Side-chain replacements in a nanobody against a DNA polymerase beta domain-containing protein

The target was a bacterial protein containing a DNA polymerase beta domain. Its site spanned helices, strands and loops, with hydrophobic side chains set among acidic ones.

Target sequence: MNEFGLSNTVMTKLETVFRRHPEVESVQIYGSRAMGSYREGSDIDLVLKGDISIHQLSDIIDEIDELLLPYMFDISVYDHIENTGLLEHIHRVGKQFLPTEHTSSISANH

Starting nanobody (VHH, 113 residues): DVQLVESGGGLVQPGGSLRLSCAASESTFSGYDMAWYRQGPGEQRELVAVITRYGITHYADSVKGRFTISRDNAKNMVYLLMSNLRPEDTAVYYCNRIKGGPWGQGTQVTVSS

Computed backbone of the complex, before any changes:
């Protein structure tokens, strides 16, 4: 279990999805799992950075759903957020969700 | 029994406005991202707008600046305010959650002079 309450198996499955989407430059987690105040049933709140279309966002959501993980995901695109309270929350508590040091390896495969 | 009911469609002239409504059951609505889709004759259903449970909105390029999605969590309602309508916006409009199950009947929007 990592600091967000997610197993290495769950994290590996999620990383595999995002590896297929080079338009996603980074993924941050926010909300209760980022703050360490989560419960077993807490959602996974992700914000994606990059030039990501609504079609690409929908594909990512669908691919994550196909993993059949026992979690609810809230996935949004950072650049589309206009709510200042949410932006302040993400800036305050948001954490890198996937290791950036693996991006060069991902890029070499595509 | 019925989990999604779309309404507010109709015939409107180019440049006109319509406000679509979607009544959802609590089990379909609560805690989910909601979306509007549309389907023209012989076409695949396409995603038009998304609103997350936190109220973050996303739009297809074809409707940015003209359509506004919103939600009322107390009433389990989703809305689509459409302005500056064009003939290419003619379609049956559906609401659902992003990974949703059964579809409602939809509401027909026809943009014609």
């Amino acid at each position: 279990m990592n600091e967000f309450g997610l197993s290495n198996t769950v994290m590996t499955k999620l990383e595999t999805v995002f590896r297929r989407h080079p338009e996603v430059e980074s993924v941050q987690i926010y909300g209760s799992r980022a703050m360490g105040s989560y419960r077993e049933g807490s959602d996974i709140d992700l914000v994606l950075k990059g030039d990501i279309s609504i079609h690409q966002l929908s594909d990512i959501i669908d691919e994550i759903d196909e993993l059949l993980l026992p979690y609810m995901f809230d996935i949004s695109v950072y650049d589309h957020i206009e709510n200042t309270g949410l932006l302040e929350h993400i800036h305050r508590v948001g954490k890198q969700f996937l290791p950036t040091e693996h991006t060069s390896s991902i890029s070499a495969n595509h | 029994d019925v989990q999604l009911v779309e309404s507010g469609g109709g015939l409107v002239q180019p440049g006109g406005s319509l406000r679509l409504s979607c009544a959802a059951s609590e089990s379909t609505f609560s805690g989910y991202d909601m979306a509007w889709y549309r389907q023209g004759p012989g076409e695949q259903r396409e995603l038009v707008a998304v609103i997350t449970r936190y109220g973050i909105t996303h739009y297809a390029d074809s409707v940015k600046g003209r359509f506004t999605i919103s939600r009322d969590n107390a009433k389990n309602m989703v809305y689509l305010l459409m302005s500056n309508l064009r003939p290419e916006d003619t379609a049956v409009y559906y609401c659902n959650r992003i990974k949703g199950g059964p579809w409602g009947q939809g509401t027909q929007v026809t943009v014609s002079s």

Numbering is sequential along each chain, rather than by an antibody scheme. Nothing was measured experimentally; all structures and binding effects were computational predictions. Each design was made from, and compared with, the best so far, called the reference.

1. Under V50F+I56M, predicted binding to the target was worse. In the binder's CDR2, Val50 had rested against target Ile54, and Ile56 against target Ser76, Ile81 and Leu86. The variant could not be placed reliably, so neither replacement could be singled out.

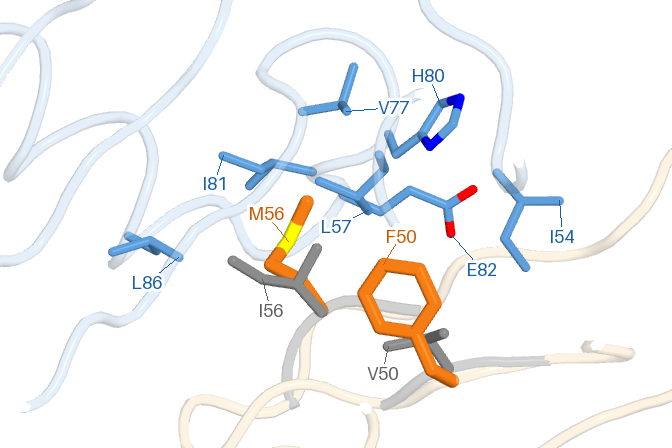
V50F+I56M laid onto the earlier pose, with old side chains gray, new ones orange and target residues, including Ile54, Ile81 and Leu86, blue. These views use one predicted model apiece and draw its polar contacts as dashes; the description keeps to bonds found in a majority of the models.

2. When T57S+Y59D was applied, binding was predicted to weaken. Binder Thr57 and Tyr59, both in CDR2, had only grazed target His80 and Ile54, respectively. No dependable pose emerged, and those marginal contacts did not explain the loss.

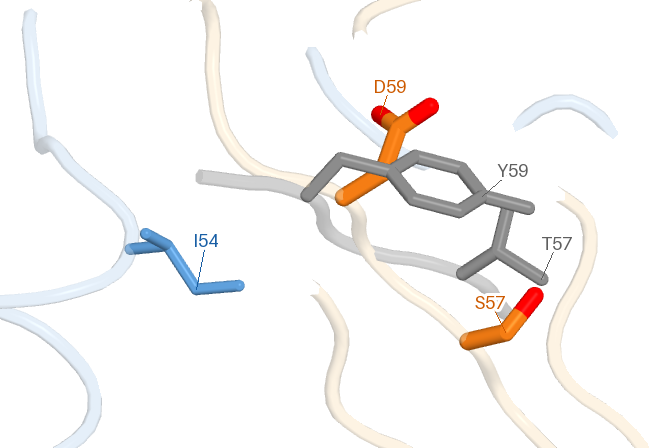
T57S+Y59D, shown with target Ile54.

3. For Y54R+K99N, the model expected binding to rise sharply, and this design became the reference. Binder Tyr54 had lain against target Asp74; arginine kept that contact and formed salt bridges to Asp45 and Asp74. In CDR3, Asn99 exchanged lysine's salt bridge with target Asp65 for a hydrogen bond and also touched Asp62. A cation plausibly suited the acidic strands better than an aromatic ring, although this pair alone could not assign credit.

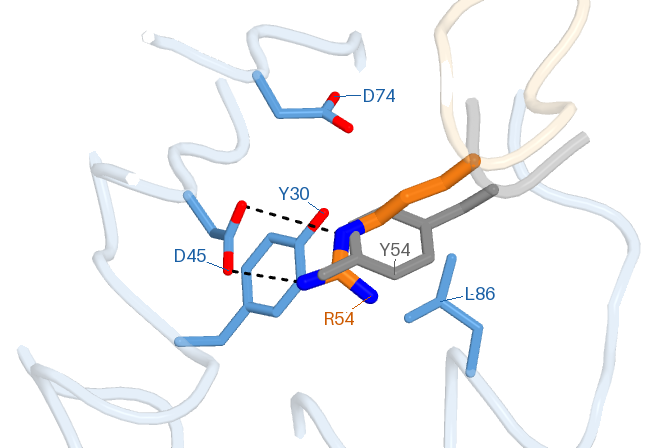
Y54R beside target Tyr30, Asp45, Asp74 and Leu86.

4. R54Y+I56F rendered the binder far less potent in the prediction. It removed the salt bridges from binder Arg54 to target Asp45 and Asp74, and put a ring where binder Ile56 had met target Ser76 and Leu86. The lost arginine was a reasonable suspect, but no trustworthy pose was available.

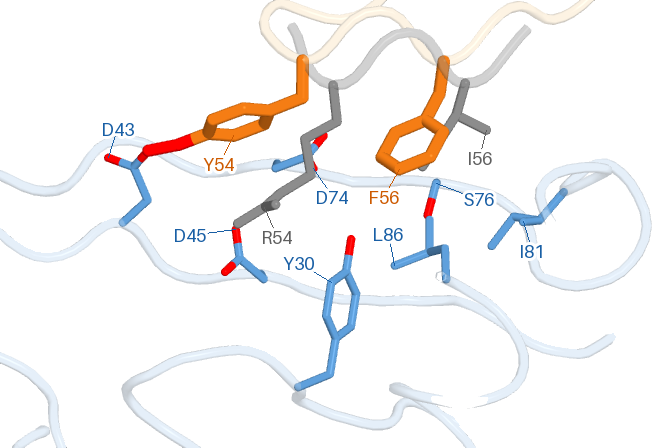
R54Y+I56F with target Asp45, Asp74, Ser76 and Leu86.

5. Under R53K+I98Y, computed binding was far worse. Binder Arg53 had paired with target Asp43, and binder Ile98 had contacted target Ile61. Lysine kept the charge with less reach, while tyrosine added bulk and a hydroxyl. With the complex uncertain, either could have been responsible.

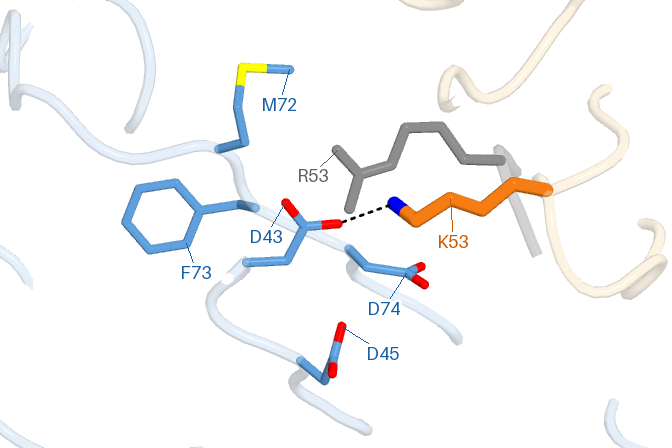
R53K near target Asp43, Met72 and Asp74.

6. With I98R applied, the hold on the target was expected to weaken. Binder Arg98 retained isoleucine's contact with target Ile61, hydrogen-bonded to Ser58 and formed salt bridges with Asp62 and Asp65. The added contacts did not account for the decline; perhaps they failed to repay the cost of stripping water from a charge beside a hydrophobic residue.

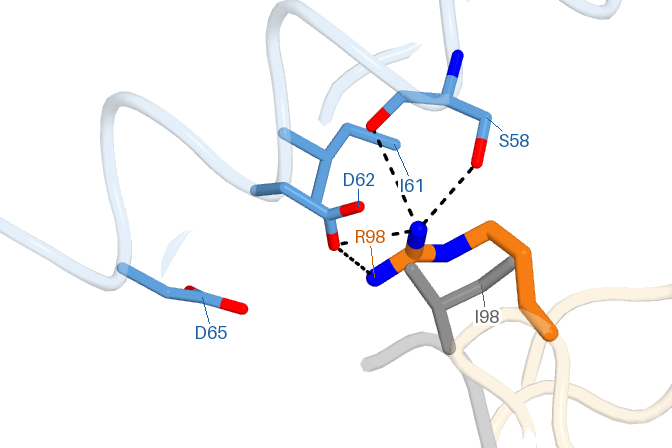
I98R among target Ser58, Ile61, Asp62 and Asp65.

7. For T52M+R54Y, the model expected binding to fall steeply. Binder Thr52 had lightly touched target Asp74 and Ile75, and binder Arg54 had bridged to target Asp45 and Asp74. The new arrangement was unresolved. A second large loss involving Tyr54 cast suspicion on it, though methionine might also have crowded the strand.

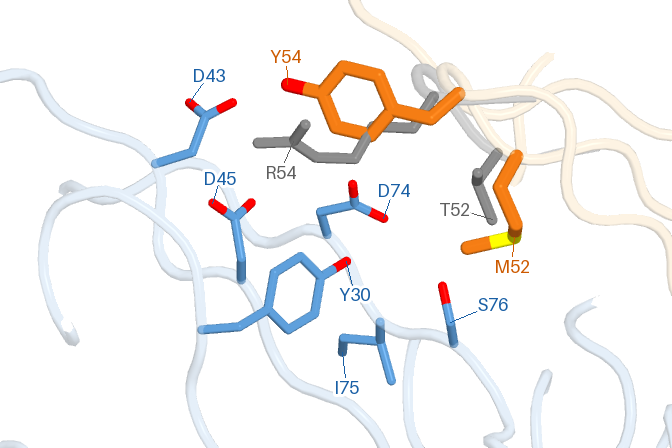
T52M+R54Y with target Asp45, Asp74 and Ile75.

8. D33P made the nanobody a stronger predicted binder and was carried into the reference. In CDR1, Asp33 had sat near the like charge of target Asp74; proline instead leaned on target Ile61. Binder Arg54 gained a salt bridge to target Asp43 and a backbone hydrogen bond to Asp74, while binder Asn99 gained a hydrogen bond to target Asp62. Relief of repulsion and new nonpolar contact probably both helped.

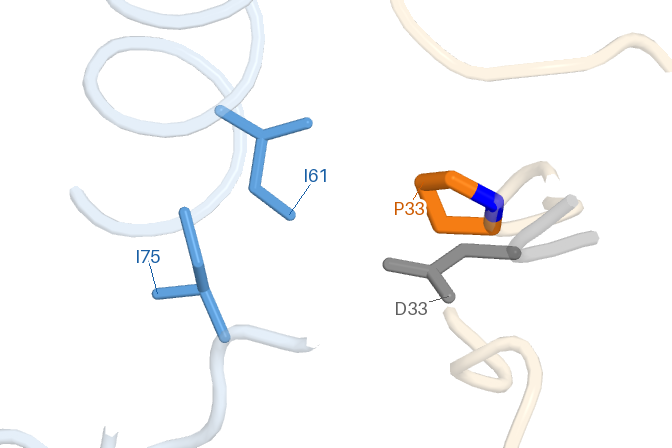
D33P beside target Ile61 and Ile75.

9. Under T57H+N99D, modelled binding was worse. Binder His57, like threonine before it, merely brushed target His80. Binder Asn99 had hydrogen-bonded to target Asp62 and Asp65, whereas aspartate confronted both with a negative charge. Repulsion was the likelier cause, though it was not isolated.

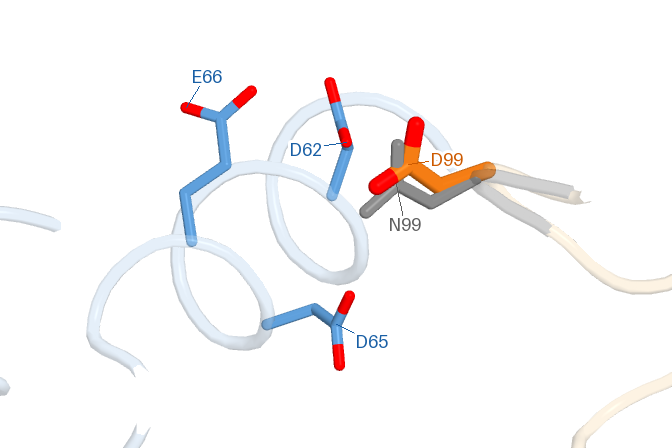
N99D facing target Asp62, Asp65 and Glu66.

10. When P33N+Y59L was applied, the association was predicted to weaken. Binder Asn33 only skimmed target Ile61 and Phe73, giving up proline's packing, while binder position 59 stayed marginal to target Ile54. A new contact between binder Arg53 and target Met72 apparently did not compensate.

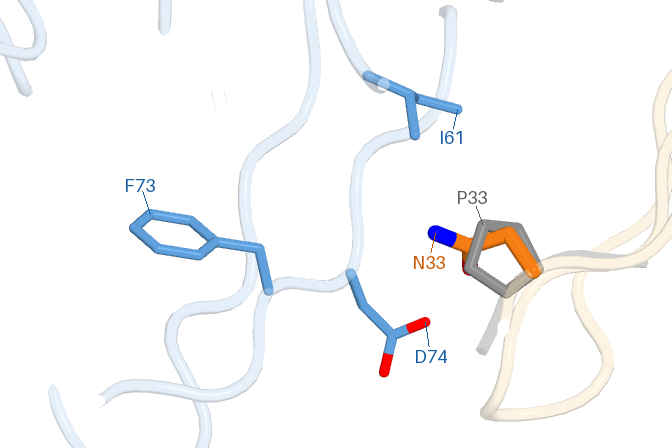
P33N with target Ile61, Phe73 and Asp74.

11. For V50Y, the model expected binding to fall. Binder Tyr50 left valine's partner, target Ile54, for Leu57 and Ile61, and hydrogen-bonded to the Ile75 backbone. Binder Thr52 and Arg53 gained contacts with target Asp74, but binder Arg54 lost its bridge to target Asp43, and binder Asn99 its hydrogen bond to target Asp62. The larger ring seemed to have shifted the surrounding interface.

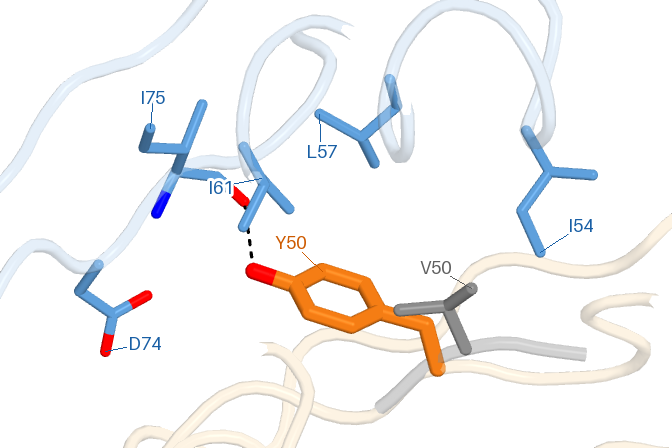
V50Y among target Ile54, Leu57, Ile61 and Ile75.

12. R53I left the binder's predicted potency about the same, and the reference was kept. Arginine had paired with target Asp43 and lain against Asp74; isoleucine scarcely reached target Phe73 and Asp74. Binder Arg54 also lost its bridge to target Asp43 but gained contact with Tyr30. Ion pairing with Asp43 therefore appeared dispensable.

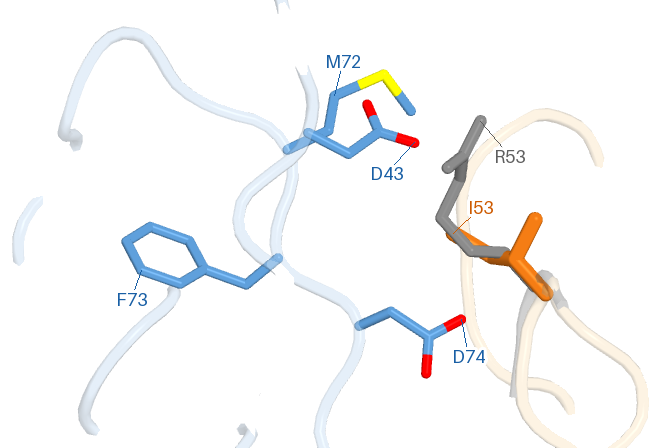
R53I near target Asp43, Phe73 and Asp74.

13. Under I98W+N99L, predicted binding was far worse. Binder Trp98 kept contact with target Ser58 and Ile61, adding Leu57 and a hydrogen bond to Ser58. Binder Leu99 touched target Ile61 and Asp65 but forfeited the hydrogen bonds to Asp62 and Asp65, and binder Arg54 lost its backbone bond to target Asp74. Excess bulk, unpartnered carboxylates or both may have been to blame.

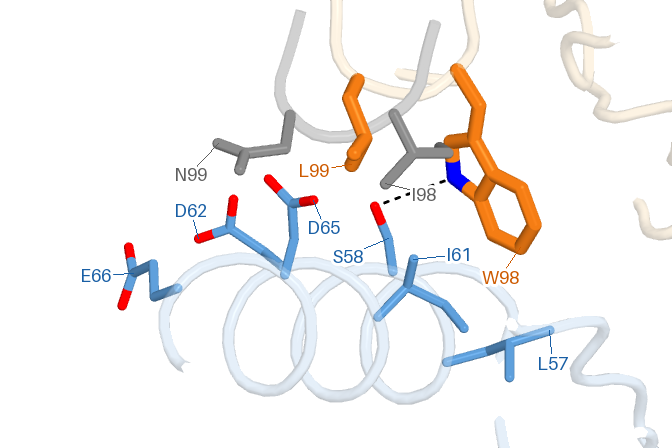
I98W+N99L against target Leu57, Ser58, Ile61, Asp62 and Asp65.

14. When N99K was applied, binding was expected to persist essentially unchanged, so Asn99 stayed in the reference. Lysine traded the hydrogen bonds to target Asp62 and Asp65 for a salt bridge to Asp62. Either side chain seemed to satisfy this acidic patch, which pointed to Y54R as the main contributor in design 3.

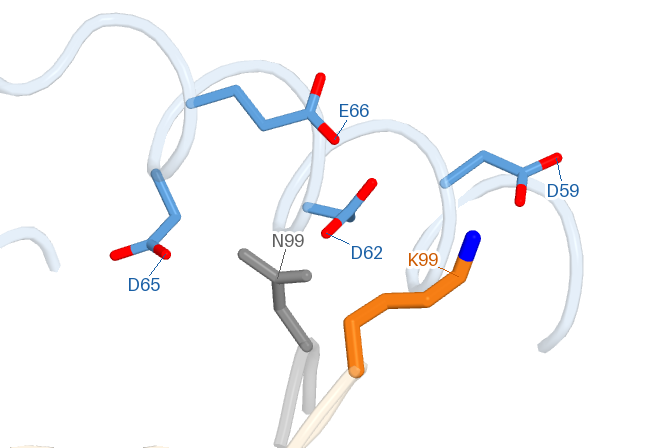
N99K with target Asp59, Asp62, Asp65 and Glu66.

15. For T52K+R54Y, the model expected a large fall in binding. Binder Thr52 had sat at the edge of target Asp74, Ile75 and Ser76, while binder Arg54 had engaged target Asp43, Asp45 and Asp74. No credible pose resulted. A nearby lysine evidently did not rescue Tyr54, and may itself have fitted poorly.

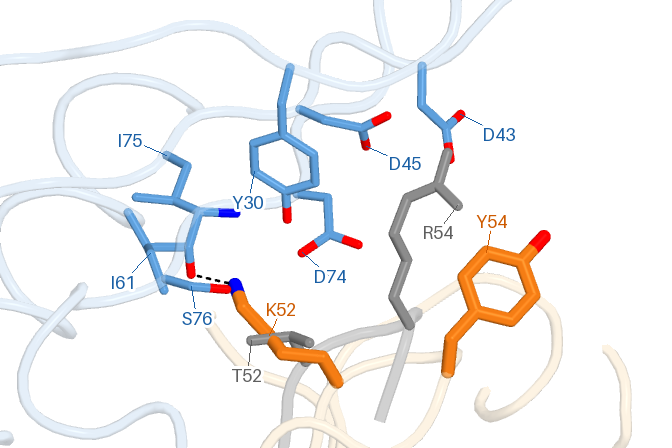
T52K+R54Y with target Asp43, Asp45, Asp74 and Ser76.

16. P33G+R54S rendered the binder less potent, as modelled. Binder Gly33 had no stable contact in place of proline's with target Ile61. Binder Ser54 lost the salt bridges to target Asp43 and Asp45, but held Asp74 through backbone and side-chain hydrogen bonds. This design did not separate the two effects.

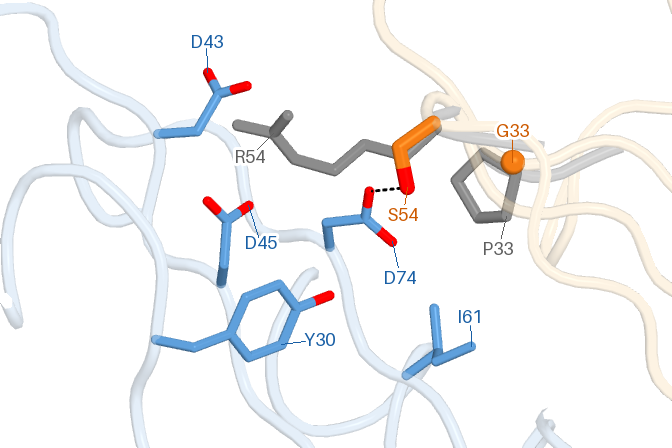
P33G+R54S with target Asp43, Asp45, Ile61 and Asp74.

17. Under I56W+T57P, computed binding was better, and both replacements entered the reference. Binder Trp56 lay against target Asn83 and Leu86, where isoleucine had met Ser76 and Leu86. Binder Pro57 still only grazed target His80. Binder Arg53 gained contact with target Met72 and a backbone bond to Asp74, and binder Arg54 settled against target Asp43, although binder His58 lost touch with target Ile54. A broader ring or a stiffer loop could have helped.

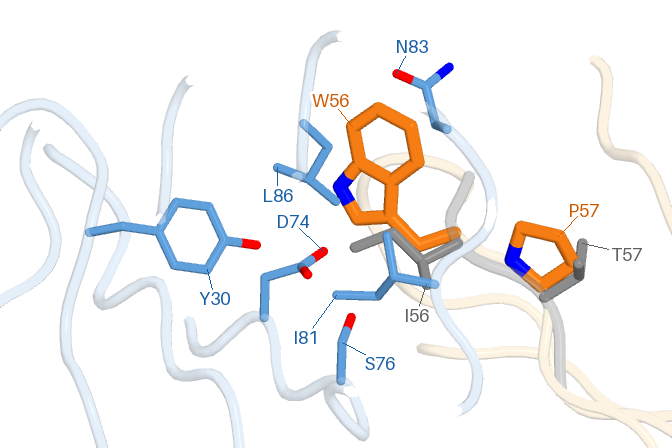
I56W+T57P near target Ser76, Asn83 and Leu86.

18. With R54S applied alone, predicted binding stayed about level, and the reference kept arginine. Serine again gave up the bridges to target Asp43 and Asp45 while hydrogen-bonding to Asp74; binder Arg53 lost its backbone bond to that residue. Positive charge thus seemed unnecessary here, suggesting that design 16 had suffered mainly from P33G, and that design 3 had profited partly from removing tyrosine.

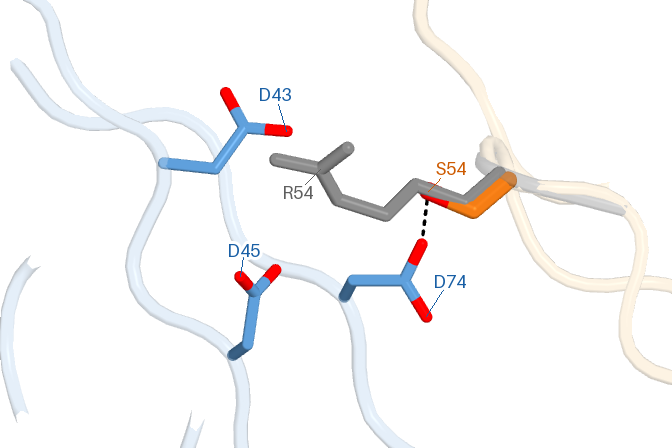
R54S beside target Asp43, Asp45 and Asp74.

19. For W56I+N99K, the model expected binding to hold, and the reference stood. Binder Ile56 returned from target Asn83 to Ser76, keeping Leu86. Binder Lys99 touched target Asp62 without asparagine's hydrogen bonds. Since N99K alone had been neutral, tryptophan appeared replaceable, hinting that binder Pro57 mattered in design 17, although it was never tested singly.

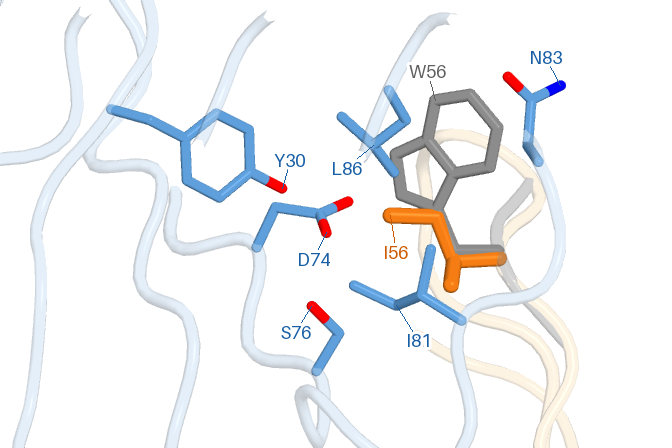
W56I with target Ser76, Asn83 and Leu86.

The best design overall was design 17, carrying D33P+Y54R+I56W+T57P+K99N. It was predicted to bind far better than the starting nanobody, with a confidently modelled interface.

Final sequence: DVQLVESGGGLVQPGGSLRLSCAASESTFSGYPMAWYRQGPGEQRELVAVITRRGWPHYADSVKGRFTISRDNAKNMVYLLMSNLRPEDTAVYYCNRINGGPWGQGTQVTVSS

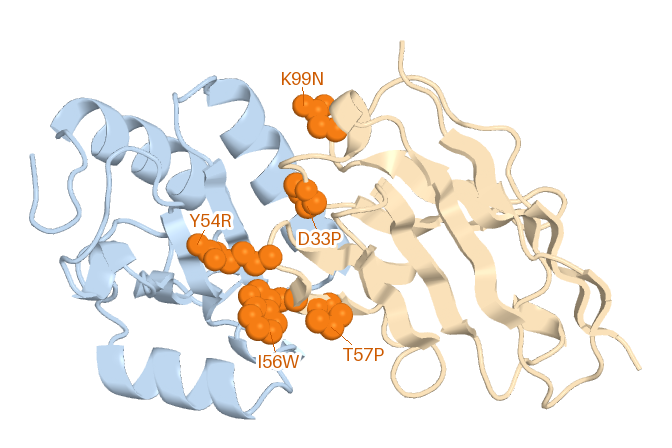
The final complex, with the target pale blue, the binder pale orange and side chains that differ from the start as orange spheres.

The predictions favored hydrogen-bond donors facing the target's acidic patches. At binder position 54, arginine or serine served against target Asp74; at binder position 99, asparagine or lysine served near target Asp62 and Asp65. Individual salt bridges mattered less, including that of binder Arg53. Target Ile61 was best met by modest nonpolar side chains, binder Pro33 and Ile98. Target Leu86 accepted tryptophan or isoleucine at binder position 56, with Pro57 alongside. Binder Leu47 and Val50 covered target Ile54, and binder His58 hydrogen-bonded to the backbone of target Val77, though Leu47 and His58 were never varied.

The predictions disfavored aspartate at binder position 33, tyrosine at 50 and arginine at 98. Evidence from paired replacements also argued against tyrosine at 54, aspartate or leucine at 99, glycine or asparagine at 33, long side chains at 52 and aromatic rings at 98. Additional contacts alone were no assurance of better predicted binding.